Reshaping a minibinder for 6-carboxy-5,6,7,8-tetrahydropterin synthase

The target, 6-carboxy-5,6,7,8-tetrahydropterin synthase from unclassified Planctomycetota (possibly one domain of it): MYELTINTNFAAAHNLRHYKGSCERLHGHNYEVEIAIVSKSTDKLGMVMDFKKVKKILKETLAEFDHHYLNELKWFKKENPSAEKIAETLYKLLAVRFRKDVKLSYVKVWESADCASKYSAE

The starting 88-residue minibinder: NDEEEEVLAAVMARQLRKAAGNPRRARRILRRFIRLFLDPSFDRERLQELRRIVRRALRRLSPAFGRFVRRLFRRLVRRFRRRVAAAQ

Backbone model:
């Protein structure tokens, strides 16, 4: 299996509804996002997929989150935009954007330098 | 802290710019930020933090719209404080 990893970031505001403590109030984060795609094969150039194409897909998907209040977005009107749910939501949005021979392995979202949540199907 | 405040200011300014030319939408956006930031528990430290965030956000808006937003914010905070005081 070959794996490609791509990192990027976005900035957003959120709050965790019904959580007692500081996280119930509005917070801002600079999120780091890592994705991994996997394939059993490479093309004639020895590549799974051009990194420029992977980066474009990732950036286009993140544009819906970047500089937004996440709780007002359709995916988070009823669910809290925790790091776990952000990673899951990004996974679902990205997974349908890759061709059949490439699989999205995981999405990992850092809420801080020290803390991350990873979502993998299965 | 300064990084978080800058992120929140950038988000607020982006939302408010979408409402430029629509005073009712700008009011809804500001009122929502005030409630989200100050509810469920109001305190003076939190209000001062919100004021710093709004000040940073105003620097990202045009001067004329920024003055309008500042006046609107002050009015909405006064109403919020009166409501909190009346509930005690």

The site spans target strand residues A11 to A13 and H27 to N30, loop residues N15, R25, L26 and D66 to Y69, and helical E72. All structures and outcomes here come from computation, not measurement. Each candidate alters the current lead, the best binder so far.

Problem: Binder A10 grazes target H67, K18 grazes H68, and F37 grazes R25 and L26. Does A10K+K18Q+F37R loosen the binder's hold?

Solution: No, the predicted hold is about the same, and the start remains the lead. K10 rests against target H67, Q18 has no steady partner, and R37 hydrogen-bonds to the L26 backbone. The added contacts bring no clear benefit.

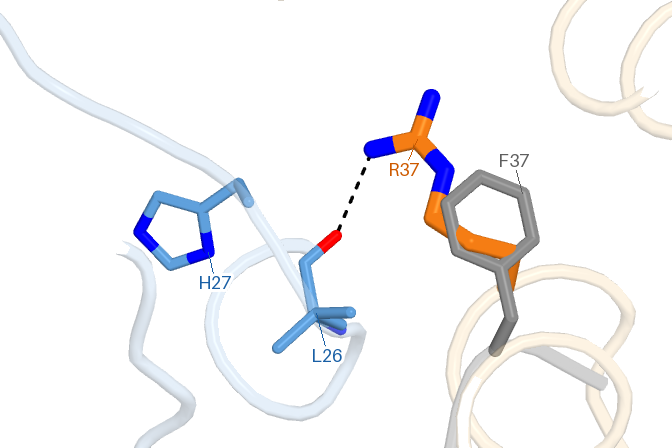
F37R beside target L26 and H27, with the old side chain gray, the new one orange and target residues blue. In every panel, a dashed line is a polar contact in that particular model; the text counts only contacts that most of the models share.

Problem: Binder V7 touches target A11, G28 and H29; V11 touches A12, A13, H67 and H68; R14 meets H67; and L36 meets L26 and Y69. How does V7I+V11L+R14E+L36V change binding?

Solution: It erodes predicted binding. No reliable pose emerges, so crowding by the larger I7 and L11 is only a possibility.

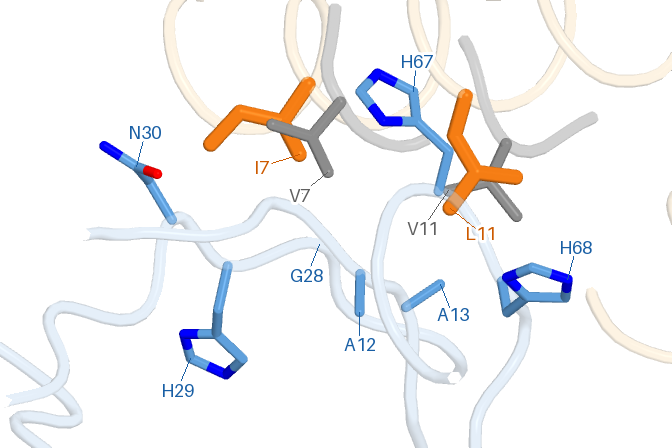
V11L+V7I near target A12, A13, G28, H29, H67 and H68.

Problem: Binder E3 hydrogen-bonds to target N30, and E4 to H27 and the G28 backbone, while F37 skims R25 and L26. Is E3Q+E4F+F37L expected to enhance or reduce affinity?

Solution: It is expected to reduce it. The binder cannot be placed confidently, but phenylalanine's inability to make E4's hydrogen bonds is a plausible cause.

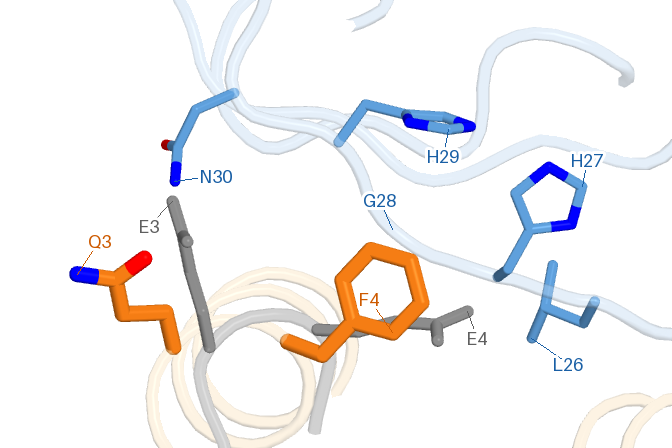
E4F+E3Q beside target H27, G28 and N30.

Problem: Binder L8 lies against target L26, H27 and G28, R14 against H67, and L36 against L26 and Y69. Say we introduce L8S+R14N+L36W. Gain, loss, or no real change?

Solution: A predicted loss, with no dependable pose. Serine may give up too much nonpolar surface, or tryptophan may be too bulky, and losing R14 could also matter.

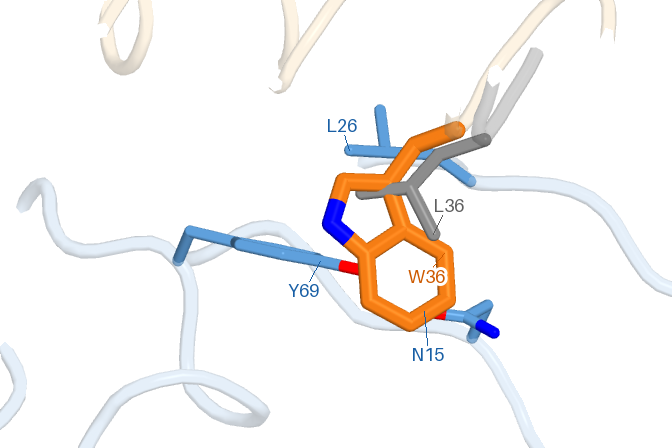
L36W beside target N15, L26 and Y69.

Problem: Binder V7 sits on the target's strands, L36 touches target L26 and Y69, and R46 lies against the likewise positive target R25. Does V7L+L36V+R46E weaken the hold?

Solution: No, the modelled hold is much the same, and the lead stays. L7 reaches target A12 and H67, V36 meets N15 and L26, and E46 forms a salt bridge with R25. Losses elsewhere, including binder E3's hydrogen bond, may offset the better charge pairing.

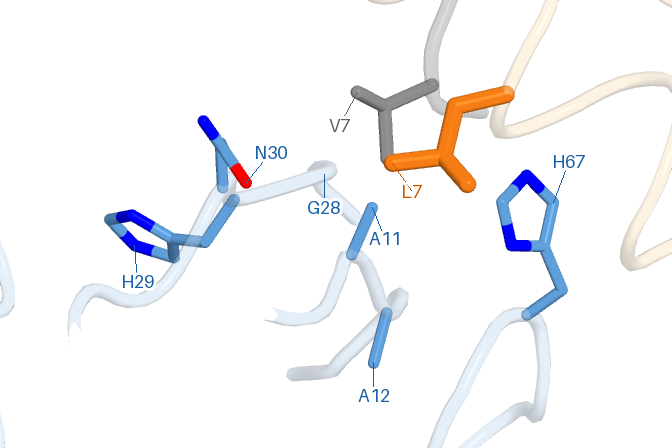
V7L among target A11, A12, G28 and H67.

Problem: Binder F37 and D39 both brush target R25, and F37 also brushes L26. What does F37M+D39G do to binding?

Solution: It boosts predicted binding and becomes the current lead. M37 nestles against target L26 and its backbone hydrogen-bonds to R25, while G39 has no lasting contact. Flexible methionine, glycine or both may help the end of helix 2 settle against the target loop.

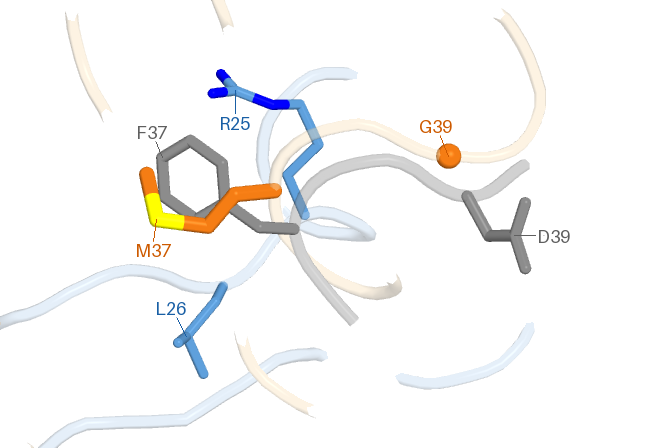
F37M+D39G beside target R25 and L26.

Problem: Binder E3 hydrogen-bonds to target N30, Q15 grazes Y69 and E72, and I29 and I53 lack steady target contacts. Should E3Q+Q15M+I29V+I53V enhance or reduce affinity?

Solution: It is expected to enhance it, and all four changes carry forward. Q3 only skims target N30 and the valines stay off the interface, but M15 lies against Y69. Methionine suits an aromatic neighbor, making it a likely contributor, though it is not tested alone.

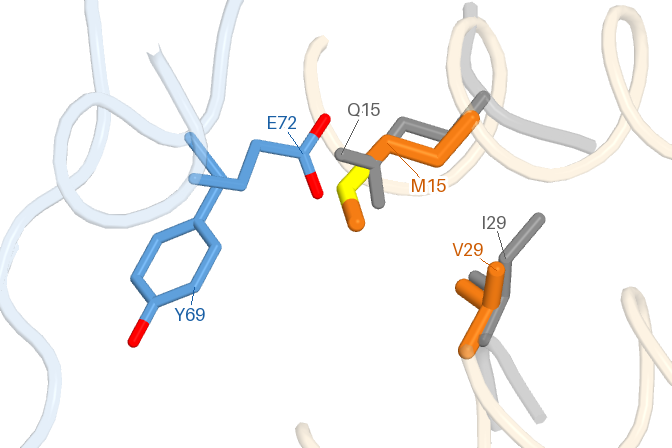
Q15M+I29V with target Y69 and E72.

Problem: Binder R14 now touches target H67 and hydrogen-bonds to H68, L36 contacts N15, L26 and Y69, and E49 has no steady partner. With R14H+L36N+E49R, is there gain, loss, or no real change?

Solution: A large predicted loss. H14 keeps only target H67, N36 stays on L26 and hydrogen-bonds to Y69, and R49 finds no partner. Binder E4 also loses its bond to target H27. Shorter reach at 14 and polarity at 36 may both cost.

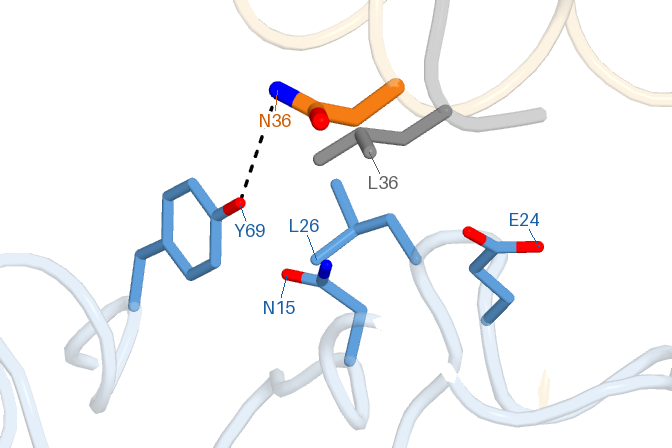
L36N among target N15, E24, L26 and Y69.

Problem: Binder A10 scarcely reaches target H67, while L36 contacts N15, L26 and Y69. Does A10M+L36F reduce the hold?

Solution: No, the predicted hold is essentially unaffected, and neither change is kept. M10 leans on target H67, and F36 trades Y69 for E24 while retaining the backbone bond to L26. Position 36 apparently accepts another hydrophobic shape.

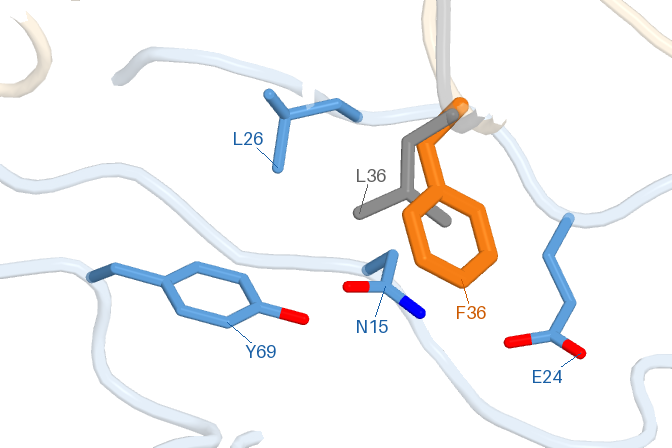
L36F among target N15, E24, L26 and Y69.

Problem: Binder R14 spans target H67 and H68, and L36 shares a backbone hydrogen bond with target L26. How does R14H+L36P affect binding?

Solution: It sharply erodes predicted binding. H14 loses target H68, and P36 touches L26 and Y69 without the backbone bond. Proline lacks a backbone NH and may distort helix 2. Binder E4 also loses its hydrogen bonds, suggesting a wider shift.

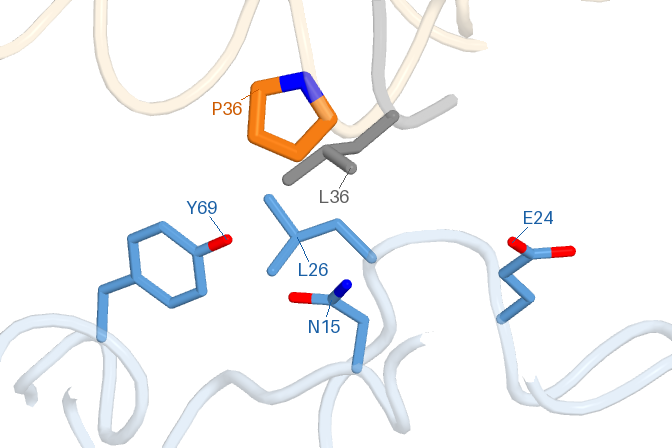
L36P beside target N15, L26 and Y69.

Problem: Binder A10 grazes target H67, R32 touches Y69 and salt-bridges to E72, and V77 is off the interface. Is A10L+R32L+V77L expected to enhance or reduce affinity?

Solution: It is expected to enhance it, and this candidate becomes the current lead. L10 presses on target H67, L32 keeps Y69 without the salt bridge, and L77 has no steady contact. Nonpolar cover for these rings may outweigh the lost charge pair.

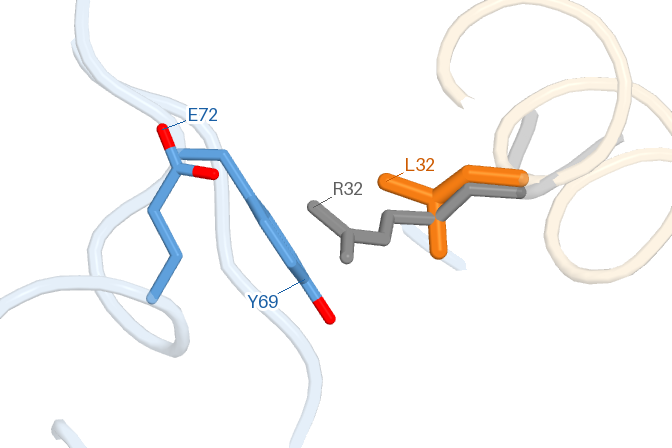
R32L beside target Y69 and E72.

Problem: Binder E4 and L8 engage target H27 and G28, V11 sits between A12, A13 and the H67 to Y69 loop, and R46 meets R25. Suppose we make E4L+L8M+V11A+R46Q. Gain, loss, or neither?

Solution: A large computed loss. L4 touches target G28 and H29 without hydrogen bonds, M8 loses G28, the new alanine keeps only H68 and Y69, and Q46 grazes R25. Helix 1 probably loses both polar anchoring and close fit.

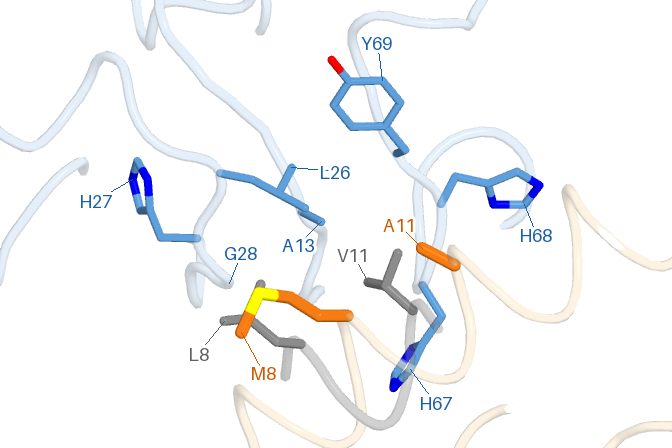
V11A+L8M near target A13, L26, H27, H68 and Y69.

Problem: Binder L8 and M37 share target L26, V11 contacts A12, A13 and H67 to Y69, and L32 meets Y69. Does L8Q+V11K+L32I+M37Y loosen the hold?

Solution: Yes, the predicted hold is greatly reduced, and no trustworthy pose remains. Burying polar glutamine and charged lysine where hydrophobic residues fit is a likely penalty.

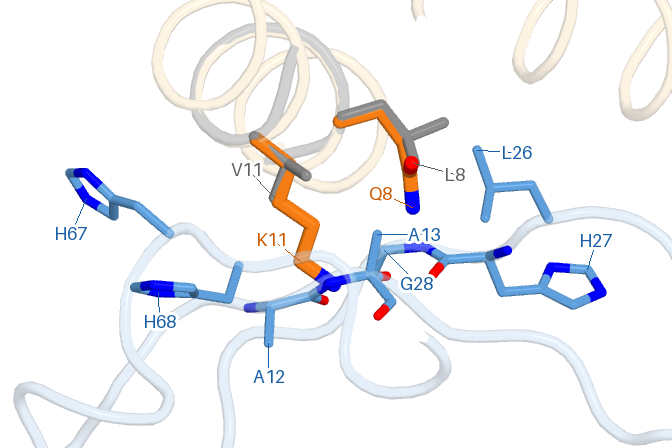
V11K+L8Q overlaid on the earlier design's pose, near target A12, A13, L26 and H68.

Problem: Binder M15 rests on target Y69, M37 on L26, and R46 on R25. Briefly, how does M15Y+M37V+R46Y change binding?

Solution: It strongly erodes modelled binding. Y15 hydrogen-bonds to target E72 and the Y69 backbone, V37 retains methionine's contacts, and Y46 touches R25. However, binder E4 loses its hydrogen bonds and R14 no longer lies against target H68, so the added bulk may displace helix 1.

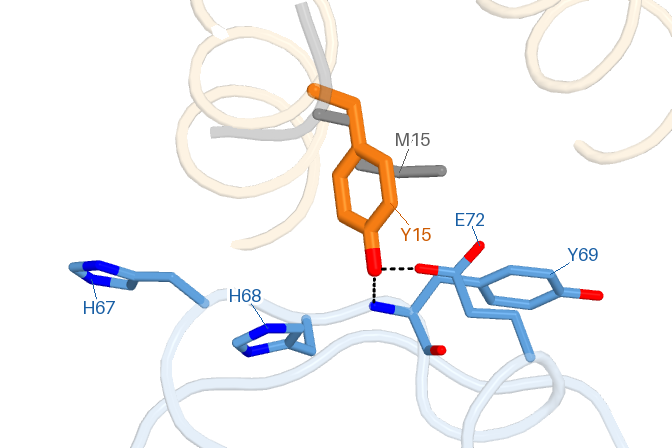
M15Y beside target H68, Y69 and E72.

Problem: Binder E4 and L8 engage target H27 and G28, L10 touches H67, and R14 spans H67 and H68. Should E4Y+L8M+L10K+R14E raise or lower affinity?

Solution: It is expected to lower it greatly. The pose is too uncertain to show why, though removing the hydrogen-bonding side chains of both E4 and R14 is a reasonable suspect.

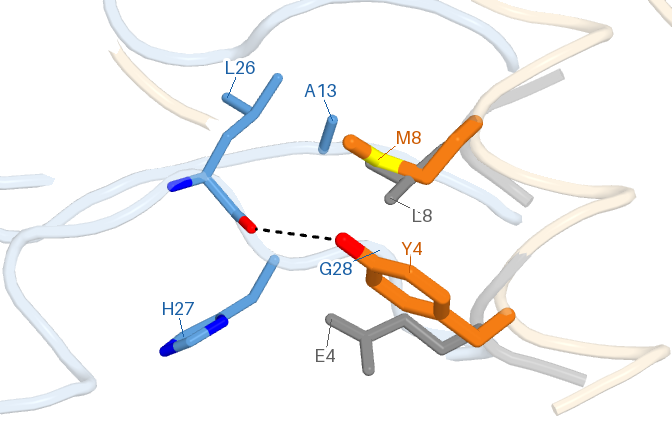
L8M+E4Y near target A13, L26, H27 and G28.

Problem: Binder V7 contacts target A11, A12, G28 and H29, R14 spans H67 and H68, and E49 now salt-bridges to R25. Say we build V7L+R14Q+E49K. Gain, loss, or no real change?

Solution: A large predicted loss. L7 keeps the same partners, Q14 only hydrogen-bonds to the target's H67 backbone, and K49 loses R25. Since an earlier candidate tolerates V7L, the other two changes seem likelier causes.

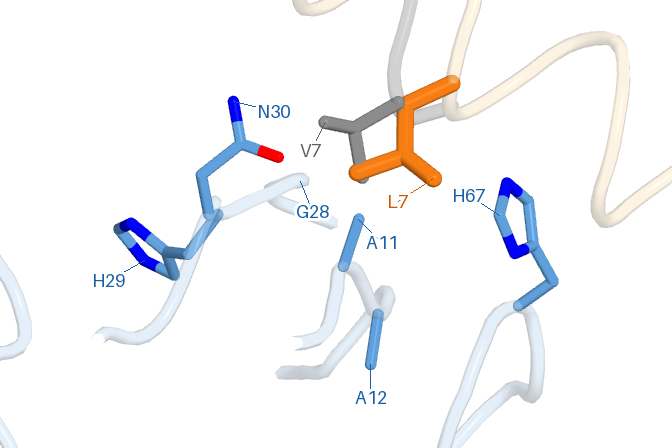
V7L among target A11, A12, G28 and H29.

Problem: Binder L47 and L58, in helix 3, make no lasting target contact. Does L47V+L58V weaken the hold?

Solution: No, the computed hold is about the same, and the lead stays. Neither valine engages the target, which probably explains the indifference.

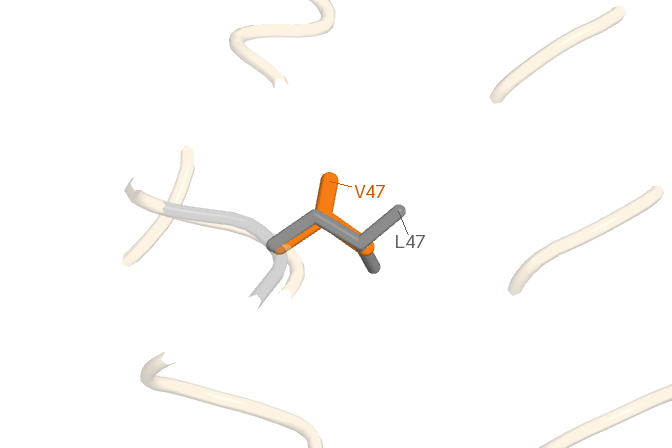
L47V, with no target residue close enough to draw.

The best design carries E3Q+A10L+Q15M+I29V+R32L+F37M+D39G+I53V+V77L. It has a confidently modelled interface and is predicted to bind far better than the start.

Its sequence: NDQEEEVLALVMARMLRKAAGNPRRARRVLRLFIRLMLGPSFDRERLQELRRVVRRALRRLSPAFGRFVRRLFRRLLRRFRRRVAAAQ

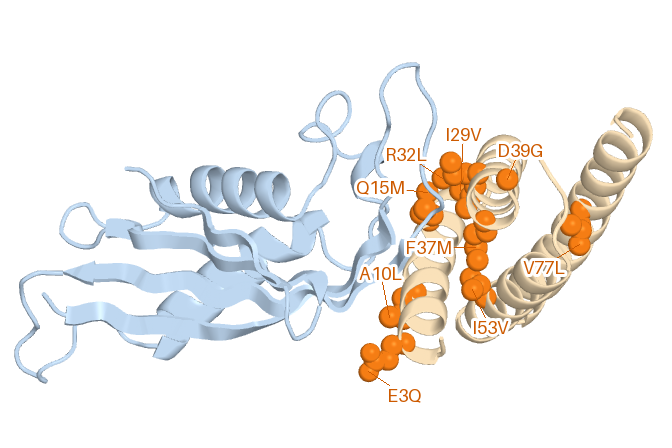
The whole final complex, with the target pale blue, the binder pale orange and side chains that differ from the start as orange spheres.

The predictions favor a binder whose first helix lays hydrophobic V7, L8 and V11 between two polar anchors: E4 for target H27 and G28, and R14 for target H67 and H68. Around these, they favor nonpolar side chains, with binder L10 on target H67, M15 and L32 on target Y69, and F33, L36 and M37 on target L26. Acidic binder E49 complements target R25.

They argue against replacing binder E4, L8, V11 or R14, against asparagine, proline or tryptophan at 36, and against positive charge at 49. Because changes always come in groups, these preferences are inferences. New contacts appear not to pay when they come at the expense of helix 1's hydrogen bonds.